# Minibinder design against a DUF4160 domain-containing protein

The target is a DUF4160 domain-containing protein from Caulobacteraceae.

Target sequence: MPTIAFFYGIAIRMYFNDHAPAHVHAYHGGLEARFDIATGKMIDGRLGRKQRKIVENWILMYGRELNAAWTAVRNDETPERIPGPDTDHDI

Starting binder sequence: QDLTVRQDIDEDDGSFIFWVRYEKDGKEFWIFILYDEDNLKFAFKSDPEVEDLVDEFLEKMKEAAKNKNIKERLEEMKKASDEFVEKLKKRLQ

Modelled complex:
């Protein structure tokens, strides 16, 4: 179960043996929710309202990278890490 | 084209999310704004080509964040972000 991103205290994970449709698991504050990669919408579970908004927008921002990560886990390969919105490079 | 923009405005709780990402041929920059509960947070990965536009935009967001009226603040933030996107499009063409 690789962690593919972490931002604002939210861990984003994919599982090698998970079922379609393509999705991620988001964890925050002891809560867990699954999100559809194509739509950015929460499939089930719970997150705080702010965390859900951040995750939805992040998924839609990084859709290409997330689809590549899903393909990788379906091929039993380690997916690439994806940036979060608090990993700035103040240069 | 190579510019992706997300804007998520909630007039009920006064929250504002804005996110722009540019990615082409290994060149990337992005700006993320989160306003929630009277707190403005931002993060960015800059690029010298657009640094002046980013600086101007962040100053406008900081000024808008001072407005205590929710609807006025959200309109100011939306206006500043829309103008920023248009300036980016022109600069990057």
């Amino acid at each position: 179960m690789p962690t593919i991103a972490f931002f604002y205290g939210i861990a984003i994970r994919m599982y090698f043996n998970d079922h379609a449709p393509a999705h991620v698991h988001a964890y925050h504050g002891g809560l867990e929710a699954r999100f559809d990669i194509a739509t950015g919408k929460m499939i089930d579970g719970r997150l705080g309202r702010k965390q859900r908004k951040i995750v939805e927008n992040w998924i839609l921002m990084y859709g290409r990278e997330l689809n590549a990560a899903w393909t990788a886990v379906r091929n039993d390969e380690t997916p690439e890490r994806i940036p979060g919105p608090d990993t700035d490079h103040d240069i | 084209q190579d510019l992706t923009v997300r804007q998520d405005i909630d007039e009920d709780d006064g929250s504002f999310i804005f996110w722009v990402r540019y990615e082409k041929d290994g060149k990337e920059f992005w700006i993320f704004i989160l306003y929630d509960e009277d707190n403005l947070k931002f993060a960015f990965k800059s690029d010298p080509e657009v640094e002046d536009l980013v600086d101007e935009f962040l100053e406008k967001m900081k000024e808008a964040a001072k407005n205590k009226n929710i609807k006025e603040r959200l309109e100011e933030m939306k206006k500043a972000s829309d103008e920023f996107v248009e300036k980016l499009k022109k600069r990057l063409q």

The structures and binding effects described here are computed predictions rather than measurements.

## Across the binder's strands

Step 1 makes two swaps in the starting binder, R6T on strand 1 and W19V on strand 2. The pair is predicted to be deleterious. Originally, binder R6 hydrogen-bonds to target N57 and rests against L60 and M61, while binder W19 covers target N57, W58, M61, Y62 and P85. The variant cannot be placed reliably on the target. Losing the broad tryptophan ring is a plausible cause, though both side chains shrink together. The starting design remains the current lead.

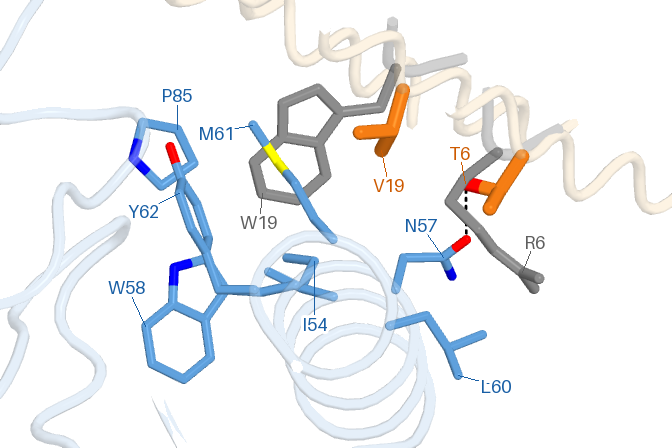
Binder W19V and R6T near target N57, W58, L60, M61, Y62 and P85, with old side chains gray, new ones orange and target residues blue. Here and below, any dashes link polar atoms that lie close in one sampled model; a bond that most other predictions lack is treated as absent in the text.

Step 2 combines L34M on strand 3 with A43S on strand 4, and computed binding goes up. Binder L34 lies against target K50, whereas the methionine reaches target I54, a more hydrophobic partner. Binder A43 only grazes target P85 and D86, while the serine hydroxyl hydrogen-bonds to the P85 backbone. Binder K41 also settles against target Y8. Either swap could account for the gain, and both are carried forward.

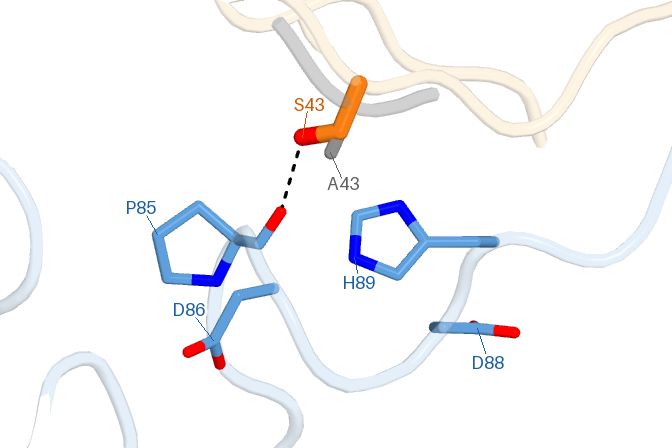
Binder A43S beside target P85, D86, D88 and H89.

## Strand 1, with sites on strands 3 and 4

Step 3, D10G with K41T, is predicted to be neutral. Glycine gives up the salt bridge from binder D10 to target K53, and threonine keeps little of the lysine's contact with target Y8. Packing shifts elsewhere, with binder I17 gaining target N57 and binder W19 trading target W58 for L60. The salt bridge seems dispensable in this setting. Neither swap is kept.

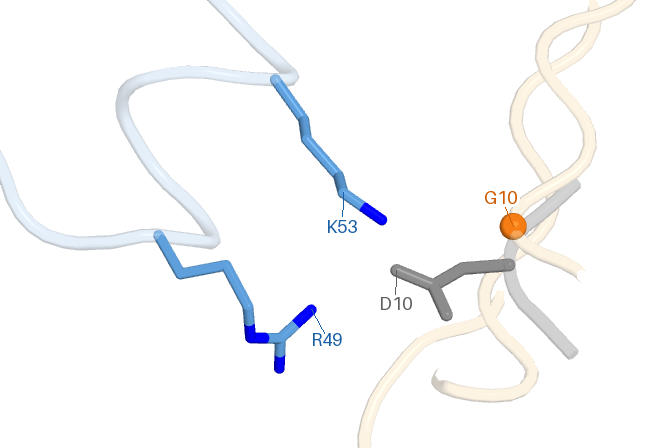
Binder D10G with target R49 and K53.

Step 4 pairs D10A with S43T and leaves computed binding about level. Binder position 10 again loses its salt bridge to target K53. Binder T43 preserves the hydrogen bond to the target's P85 backbone and, with its extra methyl group, also meets D86 and H89. The loss and gain may cancel, or both may be minor. The current lead is unchanged.

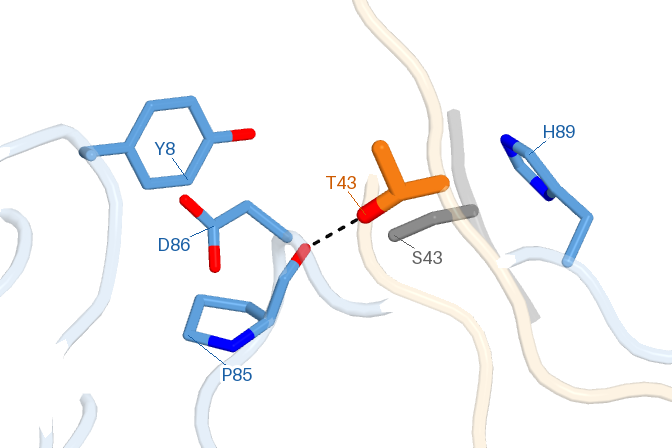
Binder S43T among target Y8, P85, D86 and H89.

Step 5 introduces R6H and E28D, and the modelled interface holds roughly steady. Histidine retains the arginine's contact with target L60 but loses M61 and the hydrogen bond to N57. Binder D28 sits near target E65, another negative charge, while binder R21 gains a hydrogen bond to the target's M61 backbone, which may compensate. The swaps are set aside.

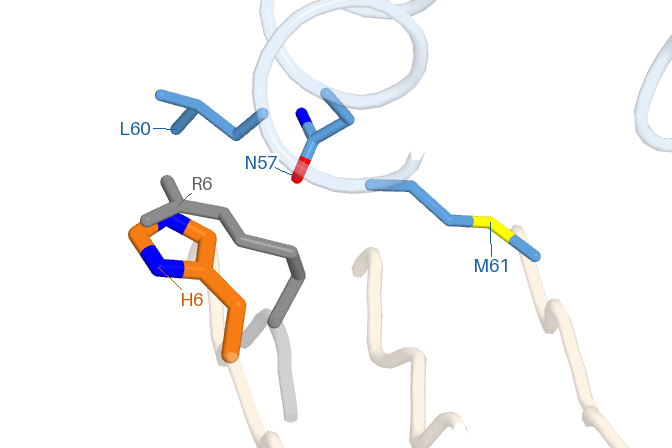
Binder R6H facing target N57, L60 and M61.

Step 6 tries R6N together with K41T. The modelled interface improves. Binder N6 keeps the hydrogen bond to target N57 without the arginine's packing against L60 and M61, and binder T41 has no persistent target contact at this stage. Binder W19 gains a hydrogen bond to the target's N57 backbone while losing W58 and Y62, and binder I17 also closes in on target N57. A short, neutral amide may let the strands sit better against this helix, but neither swap is tested alone. Both enter the current lead.

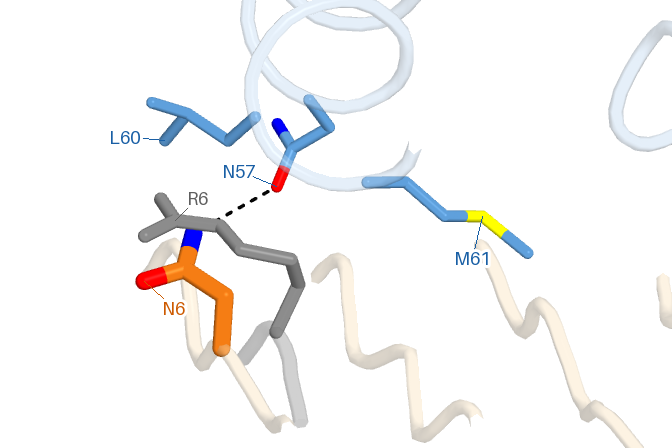
Binder R6N alongside target N57, L60 and M61.

## Strands 2 and 3 around target M61 and Y62

Step 7 places R21F and E23R on strand 2, and computed binding goes down sharply. In the current lead, binder R21 forms a salt bridge with target E65, hydrogen-bonds to the M61 backbone and leans on Y62. Binder E23 pairs with target R64. The variant has no dependable binding geometry, probably because the swaps remove both charge pairs and put a positive charge where target R64 had an acidic partner. Both are dropped.

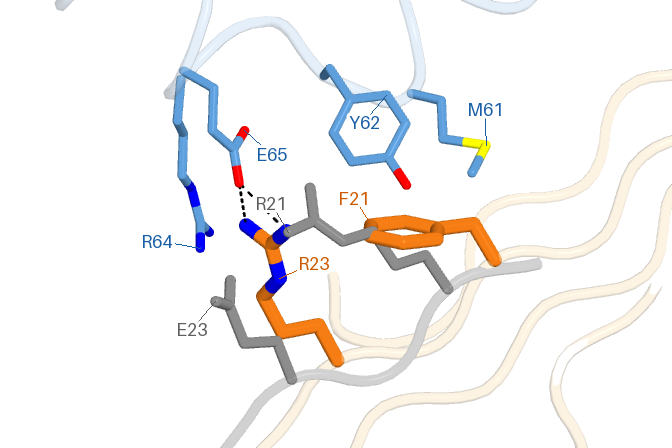
Binder R21F and E23R opposite target M61, Y62, R64 and E65.

Step 8 combines N6K and W30M, which is predicted to be strongly deleterious. Beforehand, binder N6 hydrogen-bonds to target N57, and binder W30 spans target M61, P85 and H89. Afterwards the complex is too uncertain for contacts to be read. Disturbing both sites at once may be too much, but the share of each is unknown. The current lead stands.

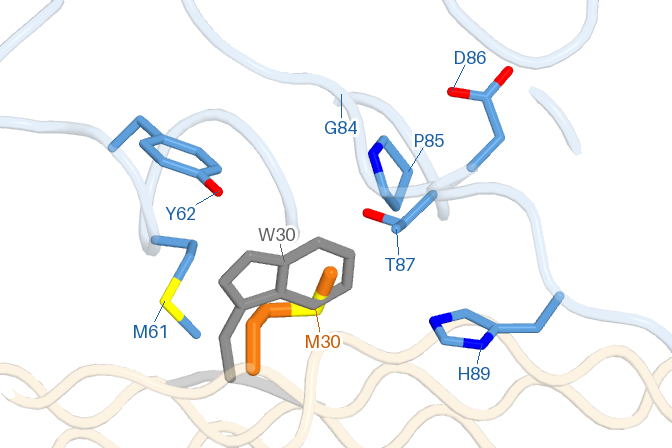
Binder W30M near target M61, Y62, P85 and H89.

Step 9 changes strand 3 with W30R and F32W, and the result is predicted to be beneficial. Binder R30 keeps the contact with target M61, gives up P85 and H89, and both touches and hydrogen-bonds to Y62. Binder W32 retains the phenylalanine's contacts with target N57 and P85, adds I54 and M61, and hydrogen-bonds to Y8. Tryptophan's larger ring and NH donor appear to suit this partly hydrophobic, partly polar patch, as do arginine's long stem and polar tip. The gain belongs to the pair, and both are retained.

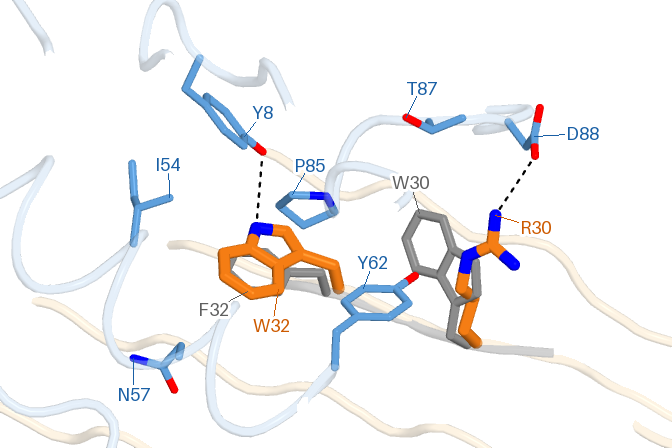
Binder W30R and F32W with target Y8, I54, N57, Y62 and P85.

## The target's acidic tail and the face around N57

With F44D and K45H on strand 4 in step 10, the modelled interface deteriorates. Old and new side chains alike only brush the target's tail around D88. Adding an acid and removing a lysine may be unfavorable beside this aspartate-rich stretch. Further away, binder D13 loses its salt bridge to target K53 and binder W19 its hydrogen bond to the target's N57 backbone, although target Y8 gains contacts. The swaps are not kept.

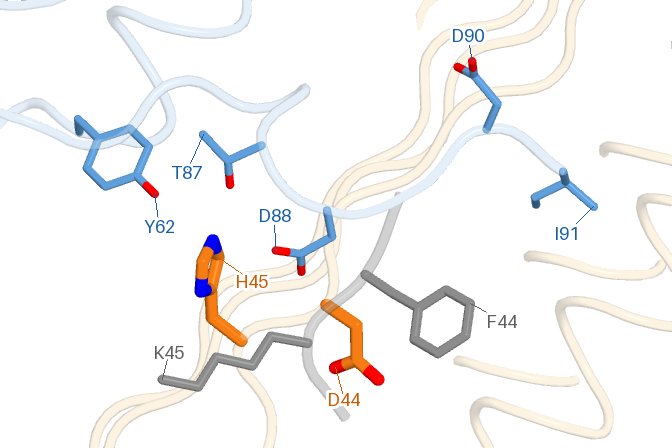
Binder F44D and K45H near target Y62, T87, D88, D90 and I91.

Step 11 pairs E37S, in a loop, with F44Y. Computed binding goes down. Binder position 37 has no lasting target contact before or after, and binder Y44 lies against target D90, where the phenylalanine only skimmed D88 and H89. These contacts do not explain the decline. The current lead stays as it is.

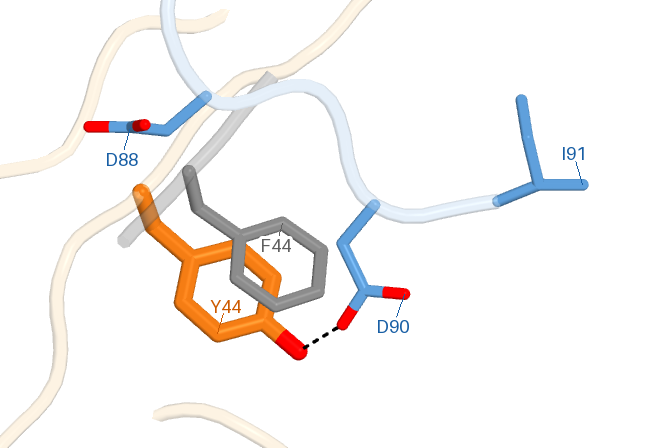
Binder F44Y beside target D88, D90 and I91.

Step 12 makes E23A and W32K, and the modelled interface deteriorates severely. Alanine cannot form the salt bridge that binder E23 makes with target R64. A flexible, charged lysine is probably a poor substitute for a ring that covers target I54, N57, M61 and P85 and hydrogen-bonds to Y8. No convincing bound arrangement emerges, and either loss could contribute. Both swaps are discarded.

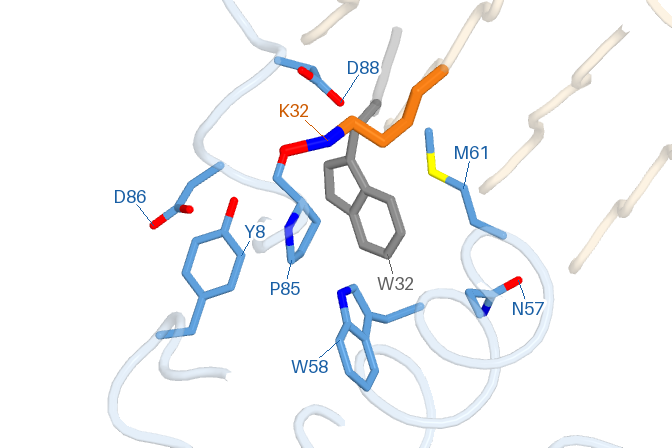
Binder W32K among target Y8, N57, W58, M61 and P85.

Step 13 joins D8T on strand 1 with F44K on strand 4, and computed binding goes up. Binder D8 hydrogen-bonds to target N57 but lies near the like-charged E56. Threonine keeps that bond, removes the charge and fits against target K53. Binder K44 remains at the fringe of target D88 and H89, though its positive charge may suit the acidic tail. Binder D12 also gains a salt bridge to target R49. Better charge matching at either site could explain the result, and both swaps join the current lead.

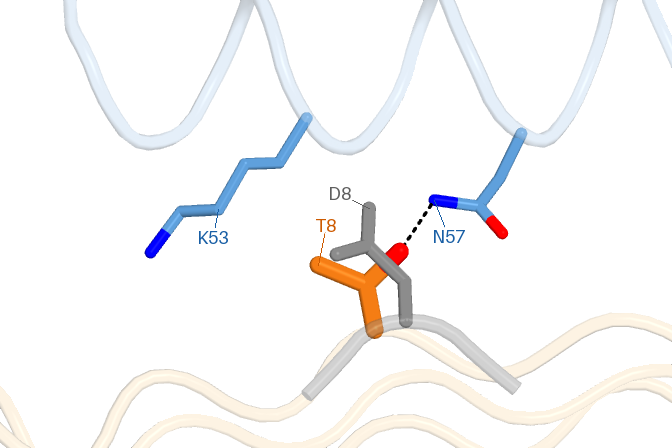
Binder D8T next to target K53 and N57.

## The binder's loops and strand 3

Step 14, D12E with E28P, is predicted to be neutral. The longer glutamate preserves the salt bridge to target R49 and adds some packing against it. Binder position 28 goes from no stable contact to a glancing one with target I91, and binder W32 loses touch with target M61. Either acid seems able to serve at binder position 12. The swaps are not carried forward.

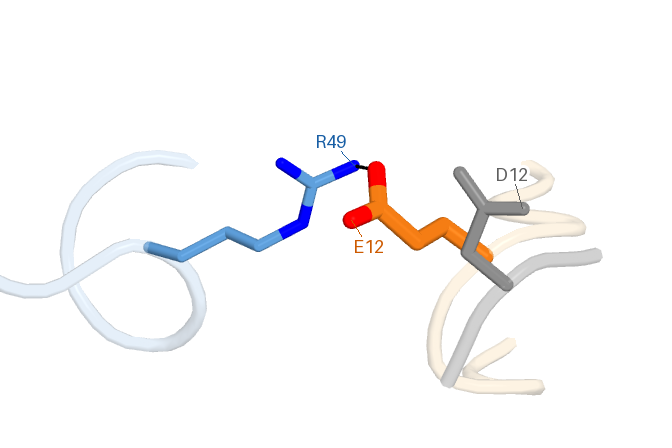
Binder D12E with target R49.

Step 15 brings in D13V and R30I. Computed binding goes down steeply. Binder D13 forms salt bridges with target R49 and K53, both of which valine forfeits, and the hydrogen bond from binder S15 to target K53 also disappears. Binder I30 touches target M61 and Y62 but cannot reproduce the arginine's hydrogen bond to Y62. Lost polar interactions at one or both sites are the likely cause. The current lead is retained.

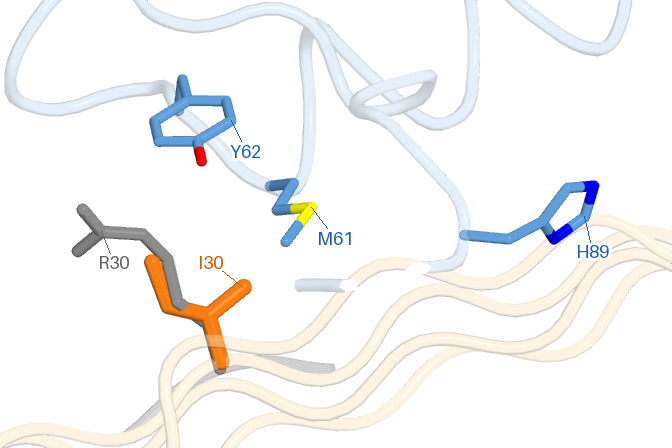
Binder R30I near target M61, Y62 and H89.

Step 16 combines W32F with E37W, a pair predicted to be strongly deleterious. Phenylalanine still meets target M61 and P85 but loses I54, N57 and the hydrogen bond to Y8. Neither side chain at binder position 37 engages the target consistently. The contacts point toward the smaller ring at binder position 32, although an indirect cost from replacing binder E37 is possible, as in step 11. Neither swap is adopted.

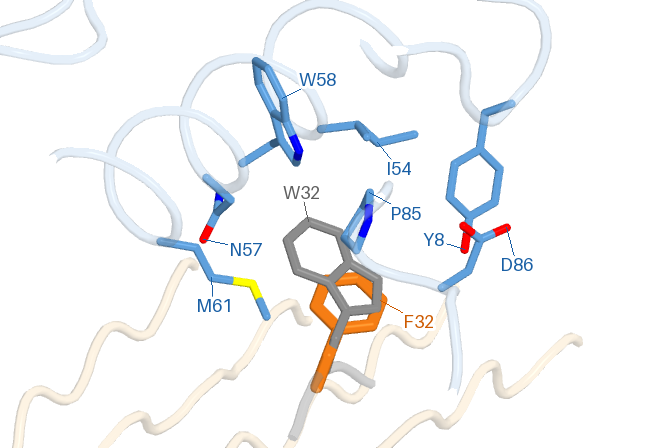
Binder W32F among target Y8, I54, N57, M61 and P85.

## The whole interface

The best design is the one from step 13, carrying R6N, D8T, W30R, F32W, L34M, K41T, A43S and F44K. Its predicted binding is far better than that of the starting design, and its interface is modelled with confidence.

Final binder sequence: QDLTVNQTIDEDDGSFIFWVRYEKDGKEFRIWIMYDEDNLTFSKKSDPEVEDLVDEFLEKMKEAAKNKNIKERLEEMKKASDEFVEKLKKRLQ

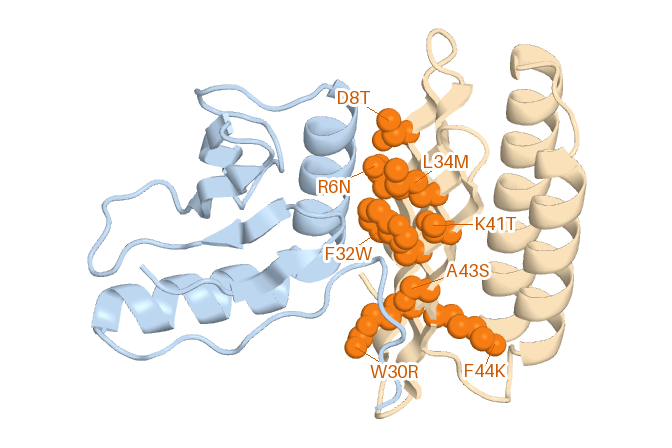
The final complex, with the target pale blue, the binder pale orange and side chains that differ from the start shown as orange spheres.

The predictions favor large aromatic side chains at the center of the interface. Binder W19 covers target N57, L60 and M61, while binder W32 covers target I54, N57, M61 and P85 and hydrogen-bonds to Y8. Binder M34 adds hydrophobic contact with target Y8 and I54. Around them, the preferred design uses small, neutral hydrogen-bonding groups: binder N6 and T8 for target N57, binder T41 for target Y8, and binder S43 for the backbone of the target's tail, at D88 in the final model.

At the edges, the predictions favor complementary charges. Binder D10, D12 and D13 face the basic patch of target R49 and K53, with binder D10 appearing replaceable in an earlier lead. Binder D36, E23 and R21 pair with target K50, R64 and E65 respectively, and binder R30 supplies a hydrogen bond to target Y62.

Because the swaps come in pairs, individual preferences remain inferences. With that caveat, the predictions argue against shrinking the binder's central tryptophans, removing its charges at positions 13, 21 and 23, or placing an acid at position 44 beside the target's acidic tail. They also suggest caution with methionine or isoleucine at binder position 30, and with replacing binder E37 despite its lack of a regular target partner.